# Nanobody replacements against tropinone reductase

An isoleucine on a strand of Triticinae tropinone reductase lay where the loops of the starting nanobody converged, with an aspartate beside it and helices nearby.

Target sequence: MAAAGVSREKLMETAKQTFDGKLDILVNNVGRNVAKAAVEWTAEEYSHLMSTNLEAAFHLSQLAHPFLRDASIAGGGSVVNISSVASSLGYPTLALYCISKGGVNQLTRSLAAEWAQDKIRVNSVAPGGINTELQNSVDPKVIENTLLRTPMHRLGEPVEVASMVSFLCMPAASFVTGQVIYVDGGRTISG

Starting nanobody (VHH): EVQLVESGGGVVQPGRSLRLSCAASGFPFSLFFMHWVRQAPGKGLEWIGYIFFNGLAGYNPSLKSLVTISRDDSTNTLYLQMNSLRAEDTAIYYCAKSSFLIAISGSLAGLEYWGKGTLVTVSS

The predicted pose of the binder on its target:
Amino acid sequence: MAAAGVSREKLMETAKQTFDGKLDILVNNVGRNVAKAAVEWTAEEYSHLMSTNLEAAFHLSQLAHPFLRDASIAGGGSVVNISSVASSLGYPTLALYCISKGGVNQLTRSLAAEWAQDKIRVNSVAPGGINTELQNSVDPKVIENTLLRTPMHRLGEPVEVASMVSFLCMPAASFVTGQVIYVDGGRTISG
Amino acid sequence: EVQLVESGGGVVQPGRSLRLSCAASGFPFSLFFMHWVRQAPGKGLEWIGYIFFNGLAGYNPSLKSLVTISRDDSTNTLYLQMNSLRAEDTAIYYCAKSSFLIAISGSLAGLEYWGKGTLVTVSS
Repeated sequence: MAAAGVSREKLMETAKQTFDGKLDILVNNVGRNVAKAAVEWTAEEYSHLMSTNLEAAFHLSQLAHPFLRDASIAGGGSVVNISSVASSLGYPTLALYCISKGGVNQLTRSLAAEWAQDKIRVNSVAPGGINTELQNSVDPKVIENTLLRTPMHRLGEPVEVASMVSFLCMPAASFVTGQVIYVDGGRTISG
Repeated sequence: EVQLVESGGGVVQPGRSLRLSCAASGFPFSLFFMHWVRQAPGKGLEWIGYIFFNGLAGYNPSLKSLVTISRDDSTNTLYLQMNSLRAEDTAIYYCAKSSFLIAISGSLAGLEYWGKGTLVTVSS
């Protein structure tokens, strides 16, 4: 797996030069979840997390704009940012992760408003607890708390997130922009 | 590790159809855009199209009427259906995966993981 950070500009510059630069869809699925008490974060760690989780989404979107404007898919170009229920919920030890995902939601709204004139739609999908291959290594207490606080009382499946991403990029979603769509089994609307 | 293995190539008569397969492993297949690319003898790489979950797909306009991309997420398999094959469709066909979740129509730059390709020869 290639390192993504320093090659993002090179990636988009090559696309611009090589193939007339059309882009239908950009999905920003960047970010790492790092748990640390808020008082223990260093400025360097803060800068690194924010660069990885938030700046990358902005930078890739910025680089992609001229290509998305010329999208060939019916309904115009689309950006989907993968956010999290953490964008709207507070979690001990996840302050910076929560901040970065809140920033992704506001990036979504701001770019959607600005790029509507270019026929580019920008939306976020904000997953709750999702059943991944790493579930066997997750603390059972974390899973139990997630299930308890989720009205549908189960984890979502990765394809349930992928379905929403796919729909938001289709012409059927042509009037949907600037939205944060929670795929969370009700987690964020119930306590 | 990411692995992409193409199959289904071979010699085929003009006007016939052929379906290529790409077996994928080492990543959560359903969460990534997958692409087909080809290279004719003595030519550069030509992007064919992408597909994402639930049928979201985009195609090179010059090939759109000749090809259909599909995927089976239960078996982690990507397909390329080619119809009405012509001699100029002779090429090595590659499947590819991006390191980023992006769909780039007409661009090869984001495709960091490639299979070894499968040769299709259309004999006139």

All structures were computed rather than measured, as was every verdict on whether binding rose, fell or held. Numbering runs sequentially along each chain and follows no antibody scheme.

## Variant 1: L56I

Binder L56, in CDR2, rested against target I25, S166, C169 and M170. With isoleucine there, the variant ranked lower than the starting design. It had no reliable pose, though branching nearer the backbone may have spoiled the fit.

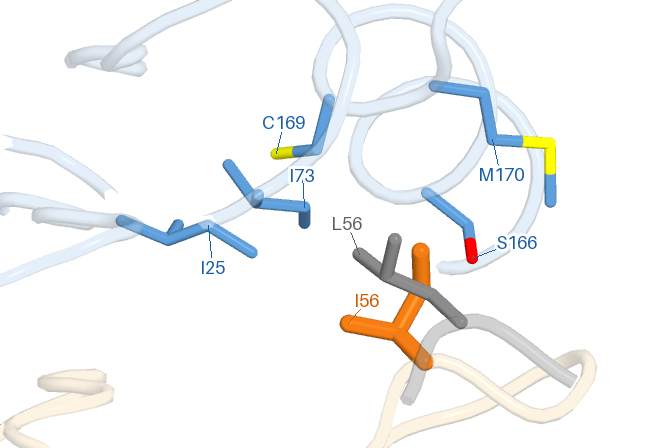
L56I by target I25, S166, C169 and M170, with the old side chain gray, the new one orange and target residues blue. Here and below, any dashes link polar atoms that lie close in one sampled model; some don't hold up in repeat predictions, and the text doesn't count them.

## Variant 2: Y50S

In CDR2, Y50 hydrogen-bonded to target D24 and lay against D24 and I25. Serine ranked lower, and its placement was uncertain. It retained a hydroxyl but probably lacked the ring's reach and packing surface.

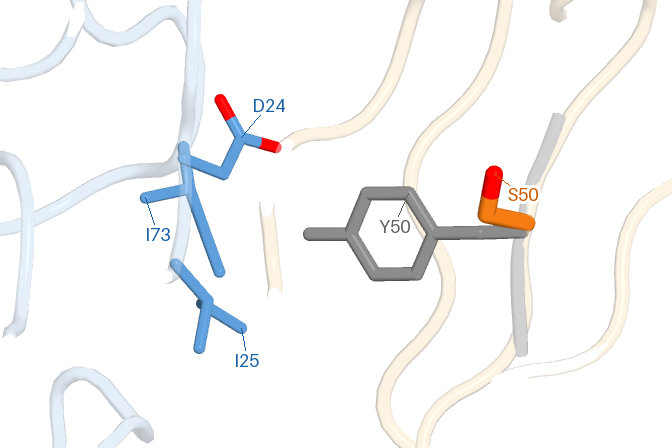
Y50S laid onto the earlier pose, near target D24, I25 and I73.

## Variant 3: F52M

The CDR2 ring of F52 met target helix residues A162, V165 and S166. Methionine lowered the ranking. No dependable pose emerged; a flexible chain may have covered the helix less well than a flat ring.

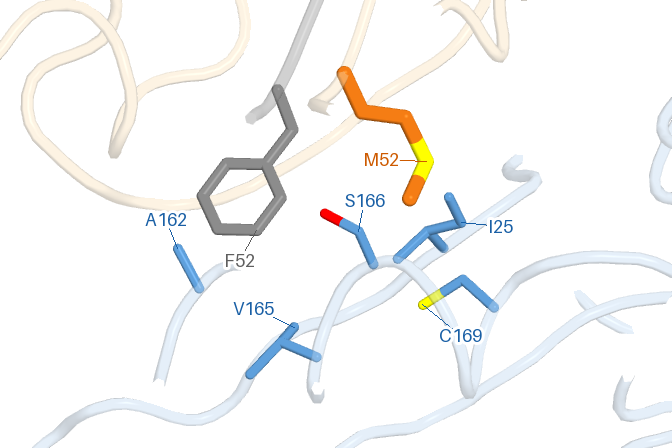
F52M beside target A162, V165 and S166.

## Variant 4: G58L

Leucine replaced G58, a CDR2 residue that only grazed target D24. The variant ranked below the current lead and could not be placed with confidence. A bulky hydrocarbon was plausibly a poor neighbour for the carboxylate.

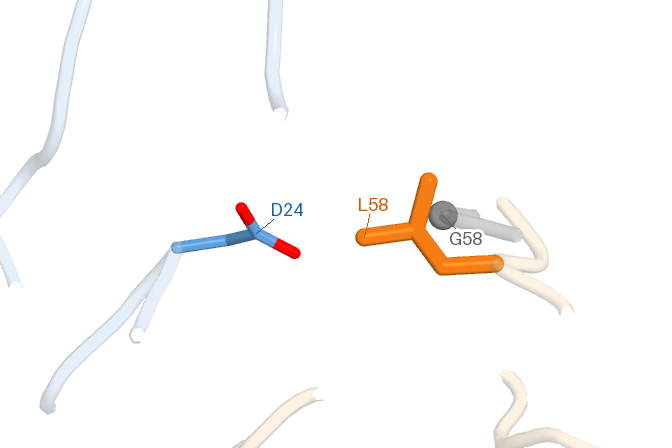
G58L next to target D24.

## Variant 5: A103K

In CDR3, A103 sat against target I25, and their backbones shared a hydrogen bond. Lysine ranked lower. The pose was unresolved, but such close pairing probably left little room for a long, charged side chain.

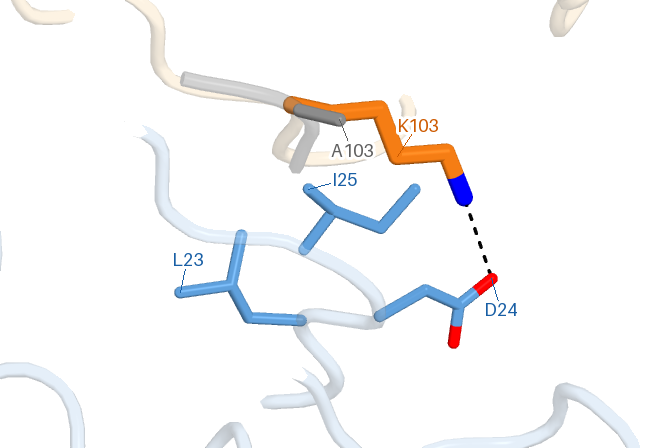
A103K with target L23, D24 and I25.

## Variant 6: L101K

Binder L101, also in CDR3, paired its backbone with that of target V27 and touched N29. This lysine also ranked lower, leaving the starting design as the current lead. No trustworthy contacts were available, though a charge near nonpolar V27 may have been costly.

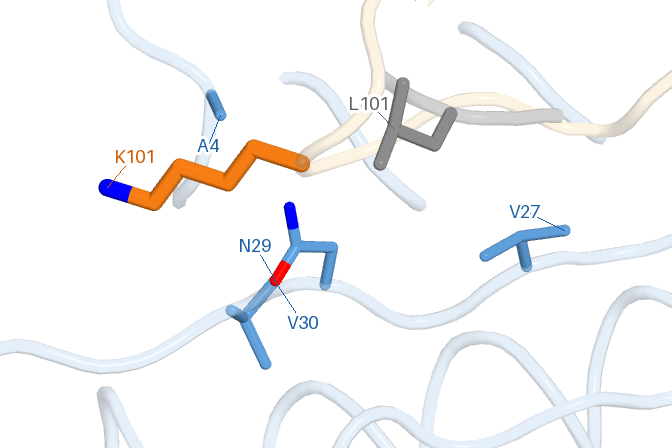
L101K laid onto the earlier pose, near target V27 and N29.

## Variant 7: N54G

In CDR2, N54 made only glancing contact with target S163, S166 and M170. Glycine ranked higher, and this variant became the current lead. G54 merely brushed S166 and M170, so the contacts did not explain the gain. Glycine tolerates unusual backbone angles and may have eased the loop between binder F53 and L56.

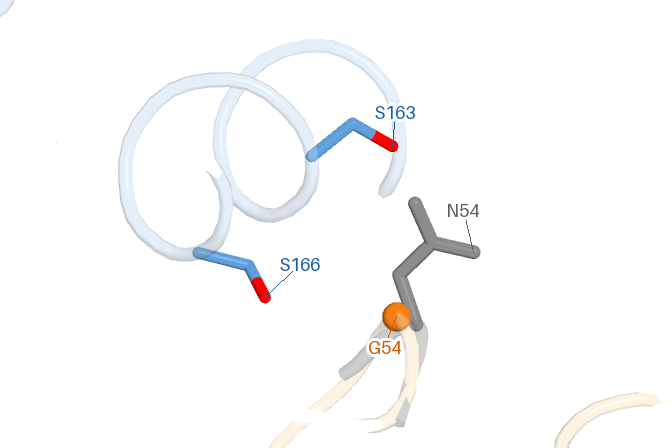
N54G near target S163 and S166.

## Variant 8: F33V

In the current lead, now carrying G54, CDR1 residue F33 leaned on target I25. Valine ranked far lower and gave no credible pose. Although hydrophobic, it was probably too short to reach the strand.

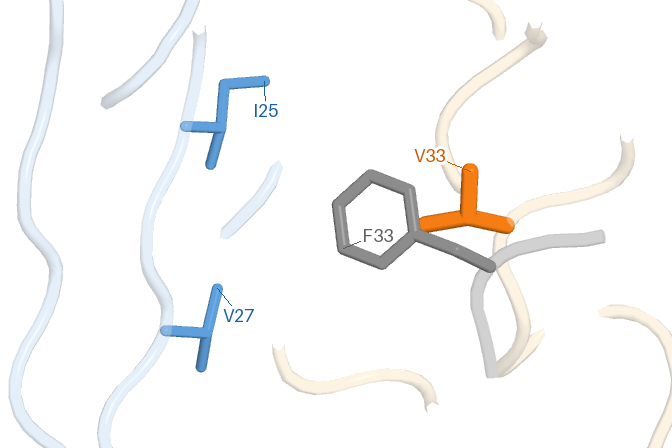
F33V facing target I25 and V27.

## Variant 9: F52T

Threonine replaced binder F52, which still covered target A162, V165 and S166. The ranking fell far lower. Placement was unreliable; the small, partly polar side chain presumably left much of the helix patch uncovered.

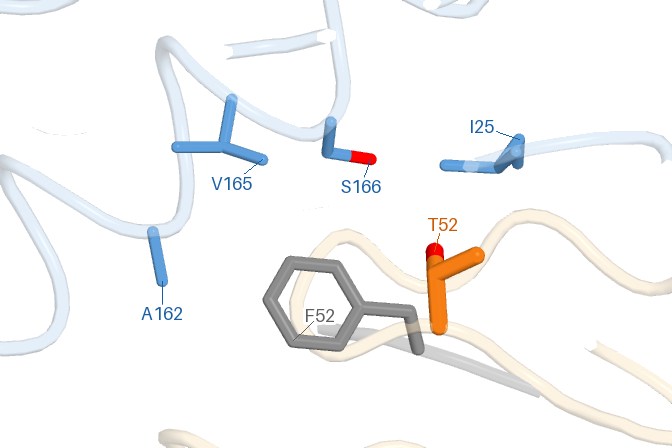
F52T laid onto the earlier pose, by target A162, V165 and S166.

## Variant 10: L56I with G54 present

Isoleucine again replaced binder L56, whose target neighbours remained I25, S166, C169 and M170. Once more it ranked lower, without a dependable pose. Because the two residues are isomers, the repeat suggested that shape mattered here as well as hydrophobicity.

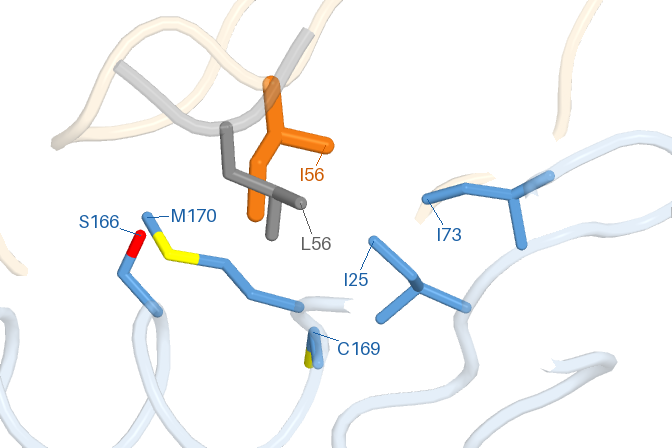
L56I among target I25, I73, S166, C169 and M170.

## Variant 11: L56S

Serine was substituted for the same leucine, on the largely nonpolar patch around target I25, C169 and M170. This variant ranked far below the current lead. Its contacts could not be assigned, but serine probably surrendered most of the hydrophobic burial.

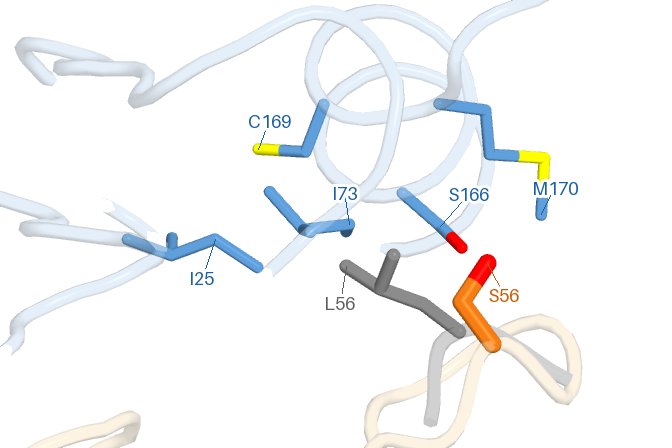
L56S laid onto the earlier pose, with target I25, C169 and M170.

## Variant 12: Y50K

Lysine took the place of binder Y50, which hydrogen-bonded to target D24 and touched I25. The result ranked far lower, with no convincing pose. Lysine can pair with aspartate, yet opposite charge was apparently no substitute for a rigid ring presenting a hydroxyl.

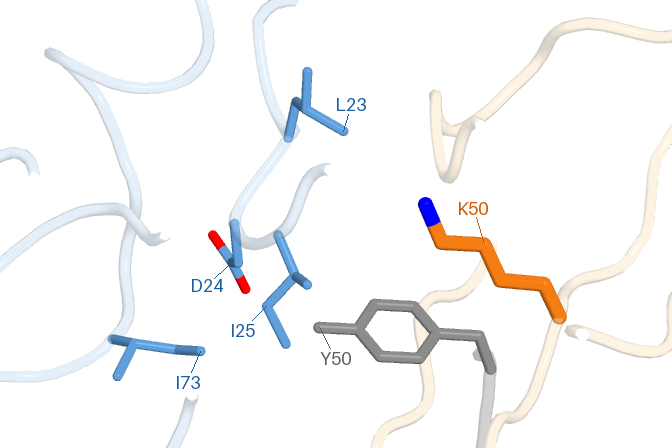
Y50K near target D24, I25 and I73.

## Variant 13: A109P

In the current lead, CDR3 residue A109 contacted target L11 and A15. Proline ranked about level and was not carried forward. P109 only skimmed target T14, which suggested that the alanine's contacts mattered little or that a stiffer loop offset their loss.

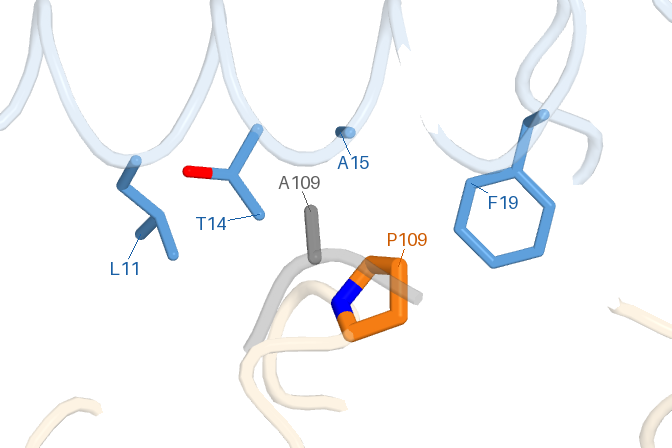
A109P beside target L11, T14 and A15.

## Variant 14: L56Q

Binder L56, nestled among target I25, S166, C169 and M170, was changed to glutamine. That replacement ranked far lower and left the pose in doubt. Glutamine has ample length, so its polar amide was the likelier problem, consistent with the serine result.

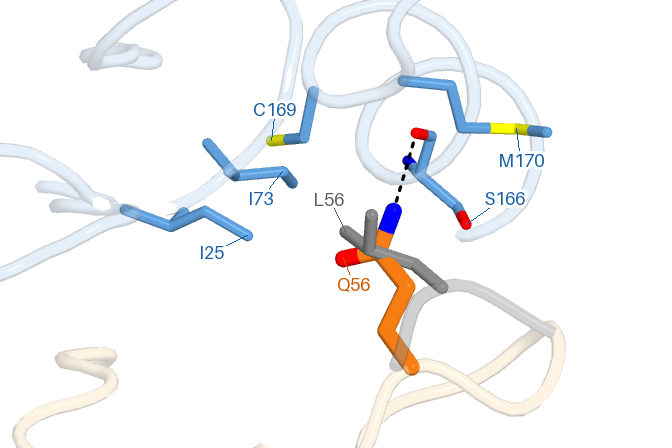
L56Q with target I25, S166, C169 and M170.

## Variant 15: F52W

Tryptophan enlarged the ring at binder F52, which lay over target A162, V165 and S166. It ranked lower. W52 kept V165 and S166 but lost A162. Taken with methionine and threonine, this suggested a patch suited to the size and shape of a phenyl ring.

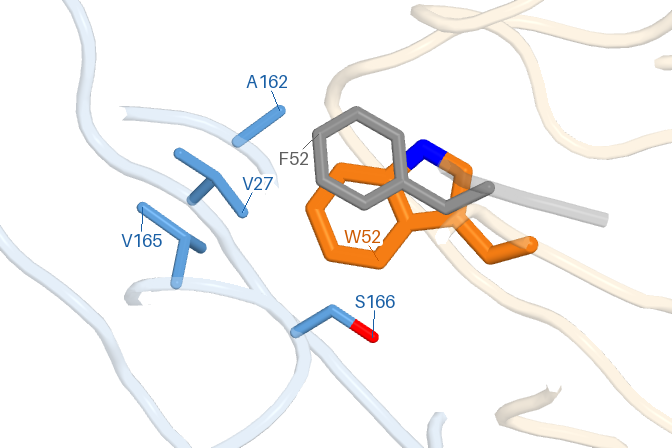
F52W against target A162, V165 and S166.

## Variant 16: G58N

Binder G58 had no consistent target contact in the current lead. With asparagine there, the variant ranked far higher and became the current lead, retaining G54.

N58 hydrogen-bonded to target D24 and S72 and rested against I73. The pose shifted, and CDR3 gained contacts too: I102 met target L23, while S105 hydrogen-bonded to D24 and recovered the backbone bond to K22 seen in the starting design. The amide probably supplied polar partners that leucine could not, although the gain could not be divided between these local bonds and the wider shift.

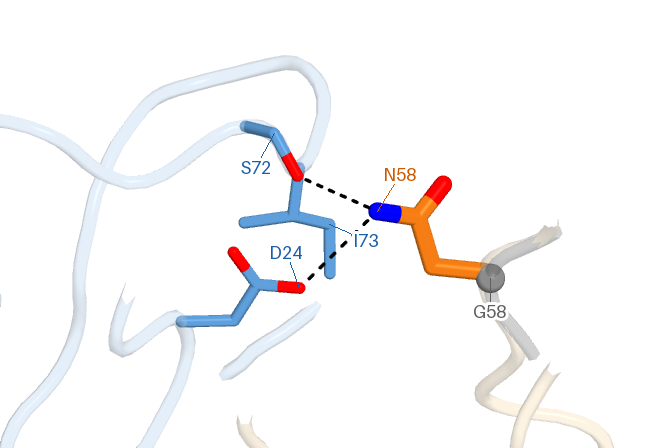
G58N with the old binder laid onto the new pose, by target D24, S72 and I73.

## Variant 17: L101G

Glycine removed the side chain of binder L101, which touched target V27 and N29 and shared a backbone hydrogen bond with V27. The variant ranked higher and became the current lead.

G101 kept the backbone bond. Binder F100 gained contact with target N29, while I102 lost contact with target L26. Backbone pairing seemed to be this position's main role: glycine may have let the loop settle, whereas lysine had brought bulk and charge.

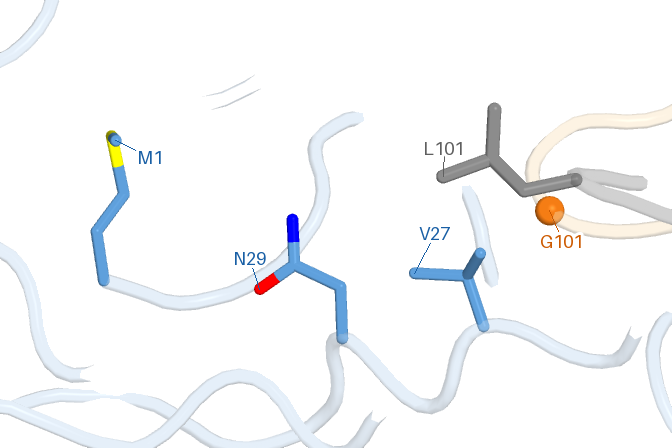
L101G near target V27 and N29.

## The design carrying N54G, G58N and L101G

The best design overall combined these three replacements. It ranked far higher than the start, and its interface was predicted with confidence.

Final nanobody: EVQLVESGGGVVQPGRSLRLSCAASGFPFSLFFMHWVRQAPGKGLEWIGYIFFGGLANYNPSLKSLVTISRDDSTNTLYLQMNSLRAEDTAIYYCAKSSFGIAISGSLAGLEYWGKGTLVTVSS

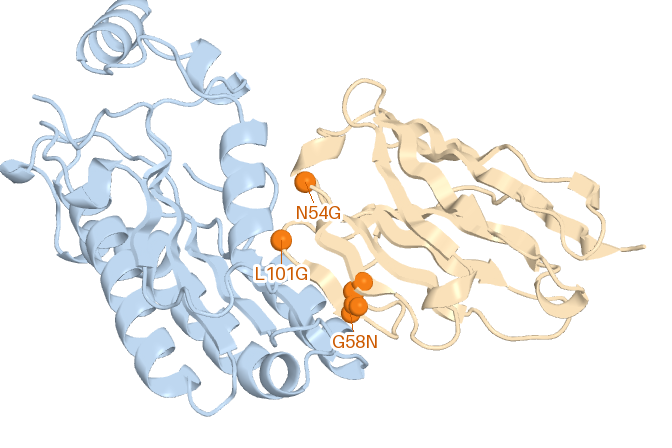
The whole final complex, with the target pale blue, the binder pale orange and side chains that differ from the start as orange spheres.

## What this target wants from a binder

The predictions favored a CDR3 that paired its backbone with the target strand: G101 with V27, A103 with D24 and I25, and S105 with K22. Small residues suited this stretch, with glycine preferred at 101 and alanine over lysine at 103.

Predicted binding also relied on closely fitted hydrophobic side chains. These were phenylalanine at binder position 33 against target I25, phenylalanine at 52 on the helix at A162 and S166, and leucine at 56 between I25 and C169 and M170. Binder F53 also lay on that helix, but was never varied.

Around target D24 and S72, the models favored neutral hydrogen-bonding groups, namely tyrosine at binder position 50 and asparagine at 58, the replacement that gave the largest gain. Glycine was preferred to asparagine at 54 despite little contact, and 109 tolerated proline.

The predictions argued against shrinking the rings at 33, 50 or 52, enlarging the ring at 52, putting polar or β-branched residues at 56, using leucine at 58, and placing lysine at 50, 101 or 103.